Antibody substitutions against an SCP-2 family sterol carrier protein

The target is an SCP-2 family sterol carrier protein from an Oceanospirillaceae bacterium.

Target sequence: MAVADIMSRLAGAFNADAADDLEATFQFKIDGDDDFYISIADENCTAAVGEHDDPDITMIMDVDTLTAIVSGELDGMQAFMTGRLQAEGDVMLGTRIGQLFDLD

Starting antibody Fv, numbered sequentially along each of VH and VL: VH: QVQLVQSGAEVKKPGASVKVSCKASGYTFTKHSINWVRQATGQGLEWMGWMFPKRGRSGYAQKFQGRVTMTRNTSISTAYMELSSLRSEDTAVYYCARLTNLRRSYSFSVLDVWGQGTTVTVSS VL: QSVLTQPPSVSAAPGQKVTISCSGSSSNLEDNLFYWYQQLPGTAPKLLIYSNNQRPSGIPDRFSGSKSGTSATLGITGLQTGDEADYYCGTMYYDDDLQIVFGGGTKLTVL

A model of the two together, with the target as the first chain:
Amino acid sequence: MAVADIMSRLAGAFNADAADDLEATFQFKIDGDDDFYISIADENCTAAVGEHDDPDITMIMDVDTLTAIVSGELDGMQAFMTGRLQAEGDVMLGTRIGQLFDLD
Amino acid sequence: QVQLVQSGAEVKKPGASVKVSCKASGYTFTKHSINWVRQATGQGLEWMGWMFPKRGRSGYAQKFQGRVTMTRNTSISTAYMELSSLRSEDTAVYYCARLTNLRRSYSFSVLDVWGQGTTVTVSS
Amino acid sequence: QSVLTQPPSVSAAPGQKVTISCSGSSSNLEDNLFYWYQQLPGTAPKLLIYSNNQRPSGIPDRFSGSKSGTSATLGITGLQTGDEADYYCGTMYYDDDLQIVFGGGTKLTVL
């Protein structure tokens, strides 16, 4: 699954009700494909290819890990705890992803 | 030369509050959380919580909920931990530590650099 | 009650080998990455091992780490009197909230 398809799937799965008043940018650094970021503000979600200049959290993983998480085959928290997904910055913000995106 | 330098020792009475500072240098302060860990004399390490400097978001260990506040001043690259309603069992050395990834290849976040510690004594 | 359990003390002679164990209490830890800290008397903890078996720059290769299931092991060879310290294992732990947990610590005495 290419990053462009994953970005579209994440944006379409956005749960605005779970976002409340959150303002945050989630940077994804993907080994084996494009990097991308997702910005949340005013209960809206936007996605863009590339690197944001000041993300709140950076999540680092290979494309197979990202694909497995988005498909529901791998739990994102399990990926983090085992080191398959690394997080920099506001690491605790990453625990909100399952609430913010309804992928199942 | 990443460095965390903490404020000096404090002596407090029960019921008071203490605020410990942690000044960071040698890295981009807003890109890494600061975690606070304490250690009572002859005891182990106890994680208290984290604070992410960019937005001031924080999360606290359940034991400290309602008594601890973790803040920062980004203009001087300084983190703070304030503990209120002090008791004798809060007598400990309080450390700040930086959370980071040591390598870009799939390693997880770790507390790599620690401050020198701040002794807080709560007199009975 | 403790998520991570360490023996309270170990000892060995200079030049010998020692291992320090760290036992996880939950099957949730089976795939976790562990780290180890050395705390010399009167000093802050110093990172010794991360990602189960990786050494930061400046840590000599006589310090080693390994993991089997929910248990981690620190190995120290060629013991020196300067290795007398407290040693802590740690990991990230998720139980309703994401947290950092440490073992109770092991005091190493070099006799």

All structures and changes in binding described here are computed predictions, not measurements.

In the starting design, the first incumbent, VL Asp31 in CDR-L1 rests against target Thr82. Following VL Asp31→Ile, how does binding compare?

Result: The variant is predicted to bind comparably, and the incumbent stays. Isoleucine keeps the Thr82 contact and also reaches target Gln78, which suggests that neither the charge nor the added contact matters much here.

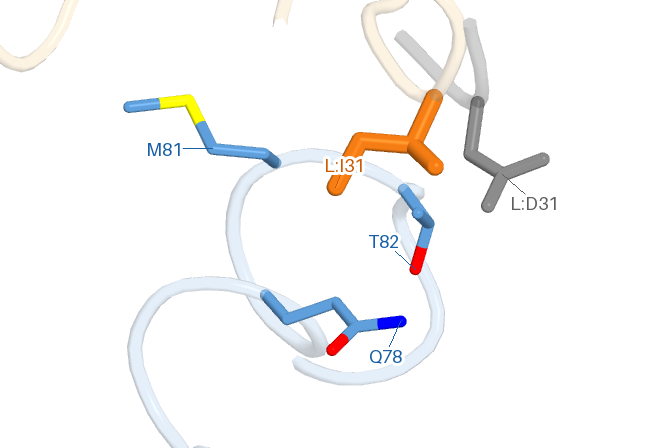
VL Asp31→Ile, with the old side chain in gray, the new one in orange, and target Gln78, Met81 and Thr82 in blue. In every panel, a dashed line is a polar contact in that particular model; the description keeps to bonds found in a majority of the models.

VH Arg57 in CDR-H2 lies against target Asp90 and forms a salt bridge with it. Which binds more strongly, VH Arg57→Ile or the incumbent?

Result: The incumbent is predicted to bind far more strongly and is kept. The variant cannot be placed reliably on the target, so its contacts are unknown. A short, branched hydrocarbon probably gives up the charge pair without offering enough in return.

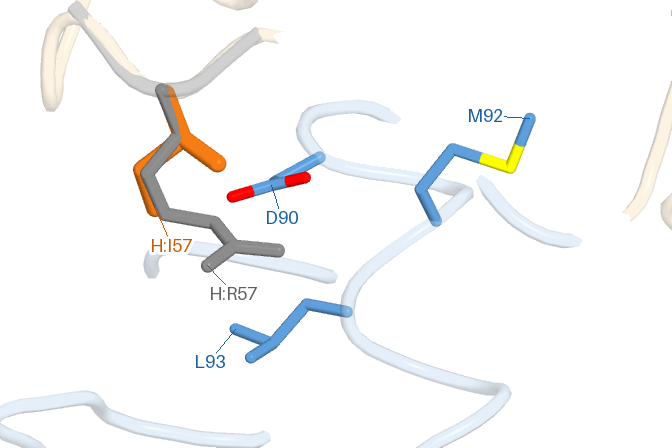
VH Arg57→Ile, laid onto the incumbent's pose, beside target Asp90, Met92 and Leu93.

VH Asn101 in CDR-H3 only grazes target Gln86, Ala87 and Glu88. Is VH Asn101→Leu likely to gain or lose affinity?

Result: A large gain is predicted, and this variant becomes the incumbent. Leucine settles against target Gln86 and Glu88, probably covering the hydrocarbon stems of these strand residues better than polar asparagine does. Elsewhere, VH Tyr106 gains a backbone hydrogen bond with target Gly83, while VL Met92 loses contact with target Met81.

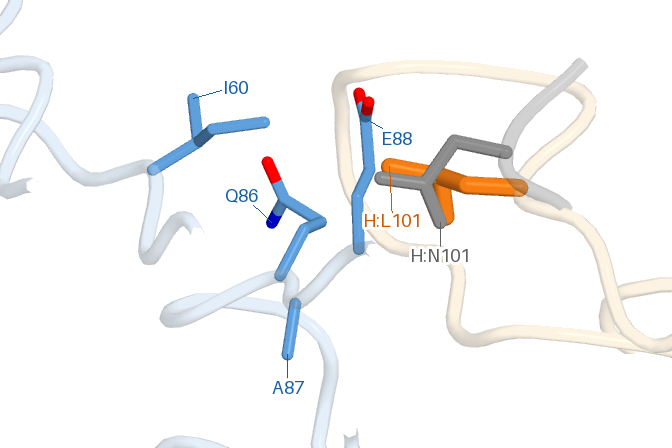
VH Asn101→Leu beside target Ile60, Gln86, Ala87 and Glu88.

VH Phe52 in CDR-H2 contacts target Asp56, Gly89 and Asp90, and VH Tyr106 in CDR-H3 has its backbone bond to target Gly83. Following VH Phe52→His/Tyr106→Gly, how does binding compare with the incumbent's?

Result: Predicted binding is better, and both substitutions are carried forward. Histidine stays against target Gly89 and Asp90, while glycine only brushes target Gly83 and Gln86. VH Arg55 gains a salt bridge to target Glu23, and the VH Ser107 backbone bonds to target Gln86. A smaller polar ring may suit the acidic surroundings, or glycine may let the loop relax, but neither can be credited alone.

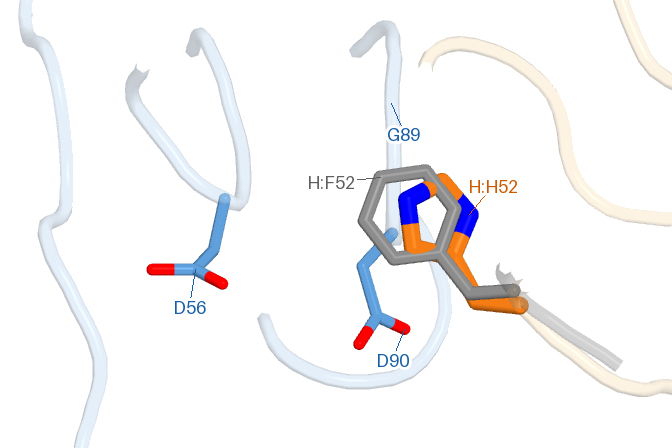
VH Phe52→His beside target Asp56, Gly89 and Asp90.

VH Lys31 in CDR-H1 forms a salt bridge with target Asp54. Rank VH Lys31→Phe against the incumbent: which binds more strongly?

Result: The incumbent does, by a wide predicted margin, and it stays. Phenylalanine makes only glancing contact with target Gly89, and the bridge from VH Arg55 to target Glu23 also disappears. A bulky neutral ring is probably a poor replacement for a positive charge beside this acidic loop.

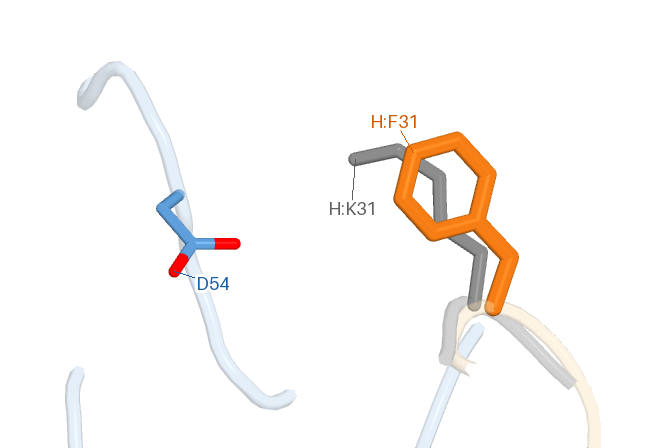
VH Lys31→Phe beside target Asp54.

VH Arg55 in CDR-H2 forms salt bridges with target Glu23 and Asp56 and a hydrogen bond to the Glu23 backbone. Is VH Arg55→Ala likely to gain or lose affinity?

Result: It is predicted to lose affinity, so arginine stays. Alanine has no lasting contact with the target, presumably because it lacks the length and charge needed to span these acidic loops.

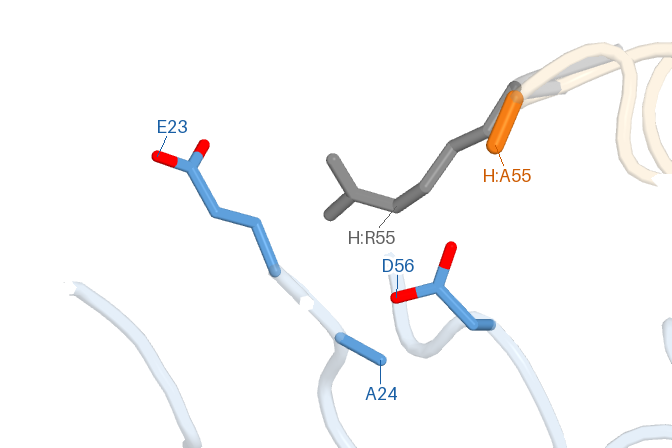
VH Arg55→Ala beside target Glu23, Ala24 and Asp56.

VH Ser107 in CDR-H3 hydrogen-bonds through its backbone to target Gln86. Following VH Ser107→Gly, how does the binder compare with the incumbent?

Result: It is expected to bind comparably, and serine is retained. Glycine makes the same bond, although VH Phe108 loosens from target Phe80. A backbone interaction can survive the removal of a side chain, which likely explains the tolerance.

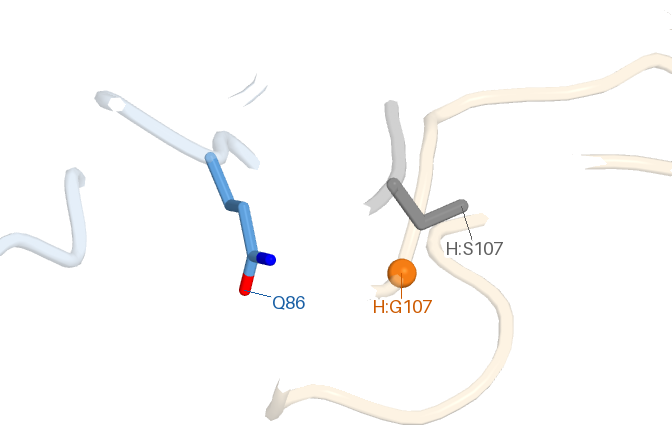
VH Ser107→Gly beside target Gln86.

VH Gly106 sits in faint contact with target Gly83 and Gln86. Which binds more strongly, VH Gly106→Pro or the incumbent?

Result: Neither; the predictions look equivalent, and glycine stays. Proline makes no persistent contact, and VH Ser107 loses its bond to target Gln86. This may be offset by a new salt bridge from VH Arg103 to target Glu88 and a backbone bond between VL Leu33 and target Met81.

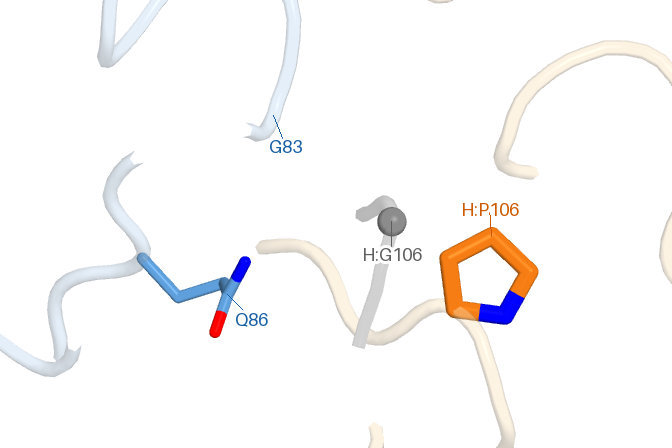
VH Gly106→Pro beside target Gly83 and Gln86.

VH Arg57 now pairs with target Asp90, leans on target Leu93 and lies near the like charge of target Arg96. In this background, is VH Arg57→Ile likely to gain or lose affinity?

Result: A loss is again predicted, and the incumbent stands. Isoleucine scarcely reaches Asp90, and VH Arg55 loses its bridge to target Glu23. As before, isoleucine seems to supply too little contact to replace what arginine provides.

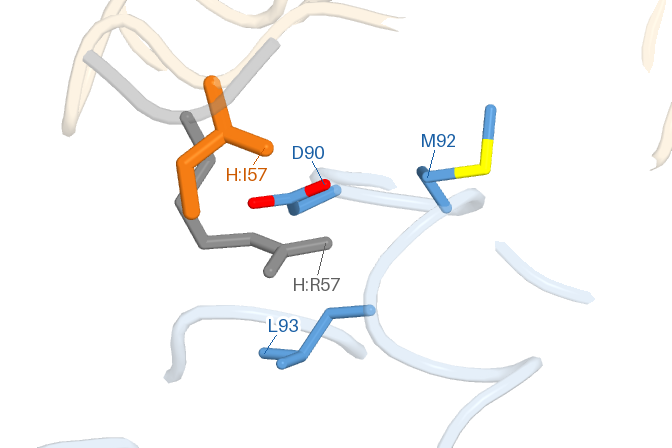
VH Arg57→Ile beside target Asp90, Met92 and Leu93.

VL Met92 in CDR-L3 lies against target Phe80 and Met81, both on a helix. Following VL Met92→Trp, how does binding compare with the incumbent's?

Result: The variant is predicted to bind better and becomes the incumbent. Tryptophan keeps those contacts and extends to target Met92, so its broad ring probably fills this hydrophobic patch more completely. Framework VH Trp47 now meets target Met92, VH Ser109 meets target Phe80, and VL Leu33 bonds to the target Met81 backbone, although VH Ser107 loses its hydrogen bond.

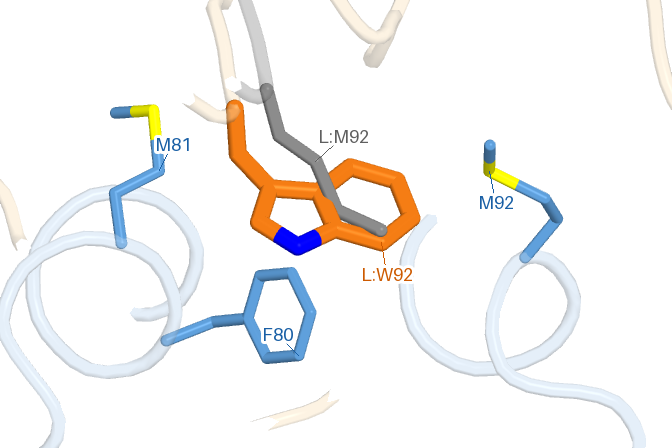
VL Met92→Trp beside target Phe80, Met81 and Met92.

VL Tyr94 in CDR-L3 touches target Met77 and Met81. Rank VL Tyr94→Asp against the incumbent: which binds more strongly?

Result: Neither is predicted to be stronger, so tyrosine stays. Aspartate touches the same methionines, though it brings a like charge near target Asp75. The aromatic ring appears dispensable here.

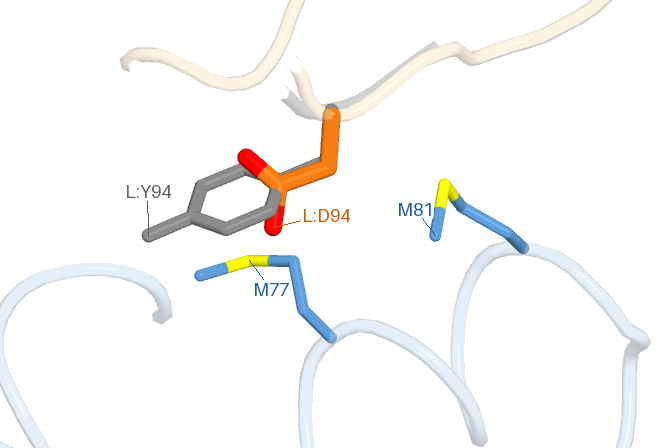
VL Tyr94→Asp beside target Met77 and Met81.

VL Leu33 in CDR-L1 rests on target Thr82 and shares a backbone hydrogen bond with target Met81. Is VL Leu33→Asp likely to gain or lose affinity?

Result: It is expected to lose affinity, and leucine is kept. Aspartate holds no stable contact, and VH Leu101 and VL Leu98 lose their packing against target Gln86 and Met81, respectively. New CDR-H3 contacts do not make up the difference. A carboxylate probably prefers water to the helix surface that leucine covers.

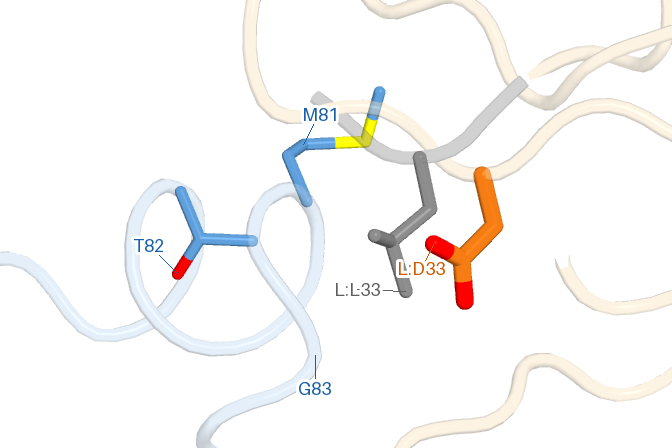
VL Leu33→Asp beside target Met81, Thr82 and Gly83.

VH Lys54 in CDR-H2 forms salt bridges with target Asp54 and Asp56 and bonds to the Asp54 backbone, while VH Arg103 in CDR-H3 pairs with target Glu88. Following VH Lys54→Glu/Arg103→Leu, how does binding compare?

Result: Predicted binding is worse than the incumbent's, and neither substitution is kept. Glutamate faces the like charge of target Asp54, and leucine finds no lasting partner. VH Lys31 and VH Arg57 pick up bridges to target Asp54 and Asp56, respectively. Poorer charge matching is the likely cause, but each substitution's share is unknown.

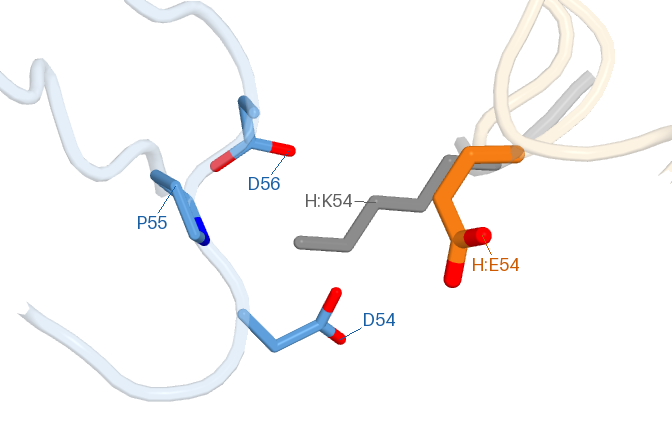
VH Lys54→Glu beside target Asp54, Pro55 and Asp56.

VH Arg57 still pairs with target Asp90 and touches target Leu93. Which binds more strongly, VH Arg57→Phe or the incumbent?

Result: Neither; they are modelled as equivalent, and arginine stays. Phenylalanine gives up the salt bridge but lies against target Leu22 and Leu93. Its ring apparently reaches hydrophobic surface that isoleucine misses, so packing may stand in for charge here.

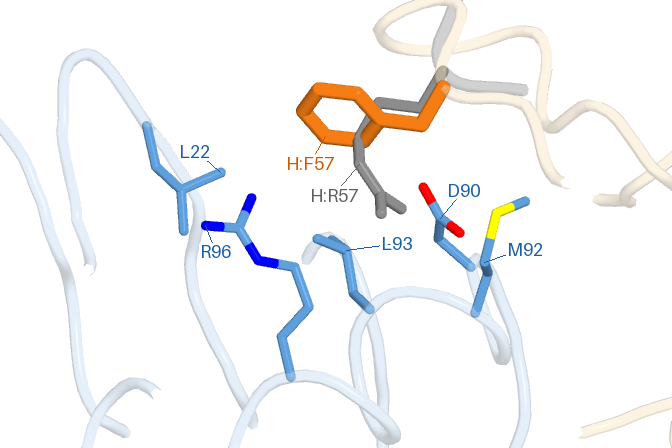
VH Arg57→Phe beside target Leu22, Asp90, Met92, Leu93 and Arg96.

VH Arg55 bridges target Glu23 and Asp56, and VL Asp31 touches target Thr82. Is VH Arg55→Asn/VL Asp31→Val likely to gain or lose affinity?

Result: A loss is predicted, and the incumbent remains. Asparagine trades the salt bridges for a hydrogen bond to target Asp90, while valine keeps the Thr82 contact. The earlier single substitutions at these positions point to the missing arginine as the likelier cause, though this pair does not isolate it.

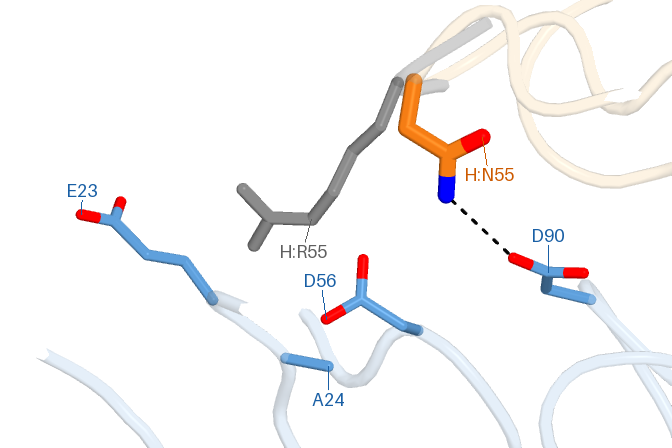
VH Arg55→Asn beside target Glu23, Ala24, Asp56 and Asp90.

Neither VH Ser105 in CDR-H3 nor VL Gln54 in CDR-L2 consistently touches the target. Following VH Ser105→Gly/VL Gln54→Lys, how does the binder compare with the incumbent?

Result: It is predicted to bind comparably, and the pair is not adopted. The new residues also stay clear of the target, which probably explains the lack of effect.

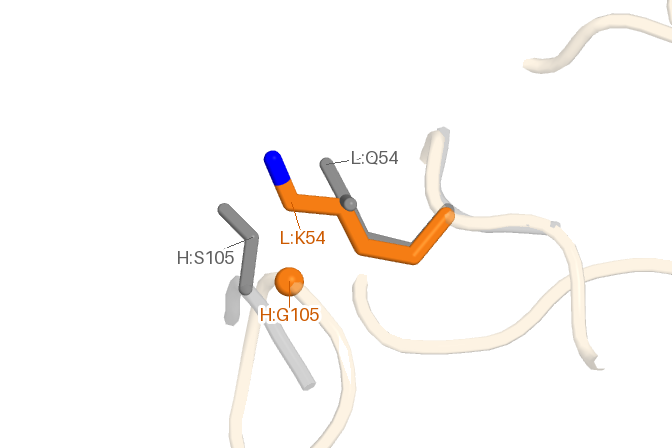
VH Ser105→Gly/VL Gln54→Lys, with no target residue near enough to be drawn.

VH Leu99 in CDR-H3 sits against target Val91. Rank VH Leu99→His against the incumbent: which binds more strongly?

Result: The incumbent is predicted to be stronger and is kept. Histidine still meets Val91, but VL Trp92 and VL Leu98 lose contact with target Met81. A polar ring probably matches valine less well than leucine does.

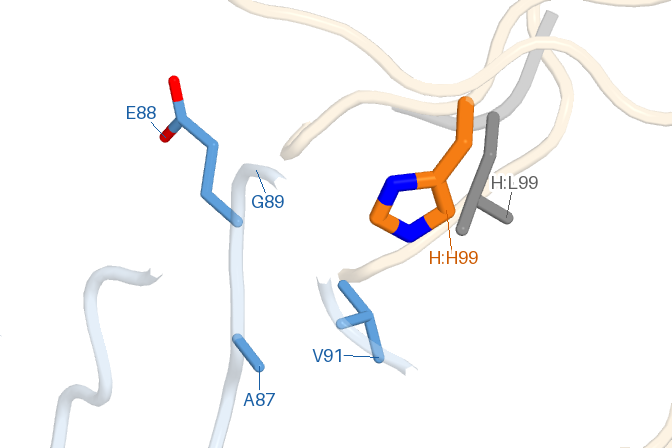
VH Leu99→His beside target Ala87, Glu88, Gly89 and Val91.

VH Phe108 in CDR-H3 only skims target Phe80 and Met81. Is VH Phe108→Trp likely to gain or lose affinity?

Result: Likely neither; predicted affinity holds, and phenylalanine stays. The larger ring touches those residues just as lightly. VH Arg55 loses its bridge to target Glu23, and VL Trp92 and VL Leu98 part from target Met81; the contacts do not explain why this carries no evident cost.

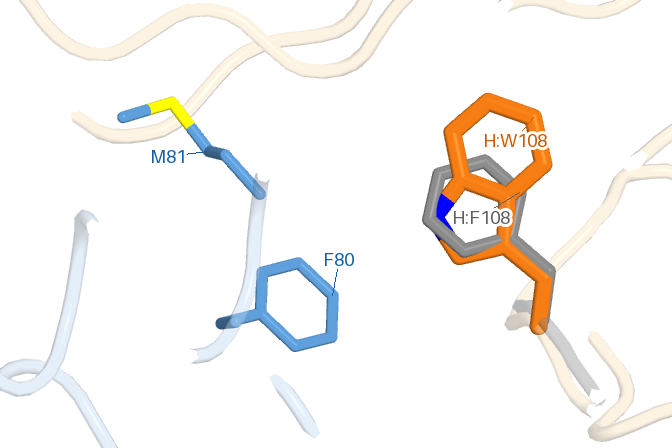
VH Phe108→Trp beside target Phe80 and Met81.

The best design overall carries VH Phe52→His/Asn101→Leu/Tyr106→Gly and VL Met92→Trp. It is predicted to bind far better than the start, and its interface is modelled with confidence.

Final sequence: VH: QVQLVQSGAEVKKPGASVKVSCKASGYTFTKHSINWVRQATGQGLEWMGWMHPKRGRSGYAQKFQGRVTMTRNTSISTAYMELSSLRSEDTAVYYCARLTLLRRSGSFSVLDVWGQGTTVTVSS VL: QSVLTQPPSVSAAPGQKVTISCSGSSSNLEDNLFYWYQQLPGTAPKLLIYSNNQRPSGIPDRFSGSKSGTSATLGITGLQTGDEADYYCGTWYYDDDLQIVFGGGTKLTVL

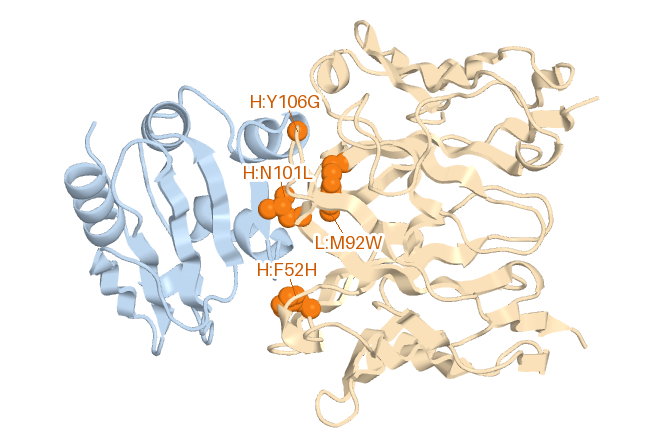
The whole final complex, with the target in pale blue, the binder in pale orange and the side chains that differ from the start as orange spheres.

Against this target, the predictions favor long, positive side chains facing the acidic loops that hold Glu23, Asp54 and Asp56. Single substitutions support VH Lys31 and VH Arg55. VH Lys54 is supported only jointly with VH Arg103, which faces target Glu88. VH position 57 accepts either arginine, pairing with target Asp90, or phenylalanine, reaching target Leu22 and Leu93.

On the helices and the strand, they favor well-fitted hydrophobic side chains: VL Trp92 over target Phe80, Met81 and Met92, VL Leu33 on target Thr82, VH Leu99 on target Val91, and VH Leu101 across target Gln86 and Glu88. VH Trp47, VH Trp50 and VL Leu98 also surround target Met92, though no variant tests them. VH His52 and VH Gly106 are favored as a pair.

The predictions disfavor removing the positive charges at VH 31 and 55, putting isoleucine at VH 57, and placing polar or charged residues at VH 99 or VL 33. They are largely indifferent to the single substitutions tried at VL 31 and 94 and VH 106 to 108, and to the pair at VH 105 and VL 54, where contact is light or absent, runs through the backbone, or survives a change of side chain.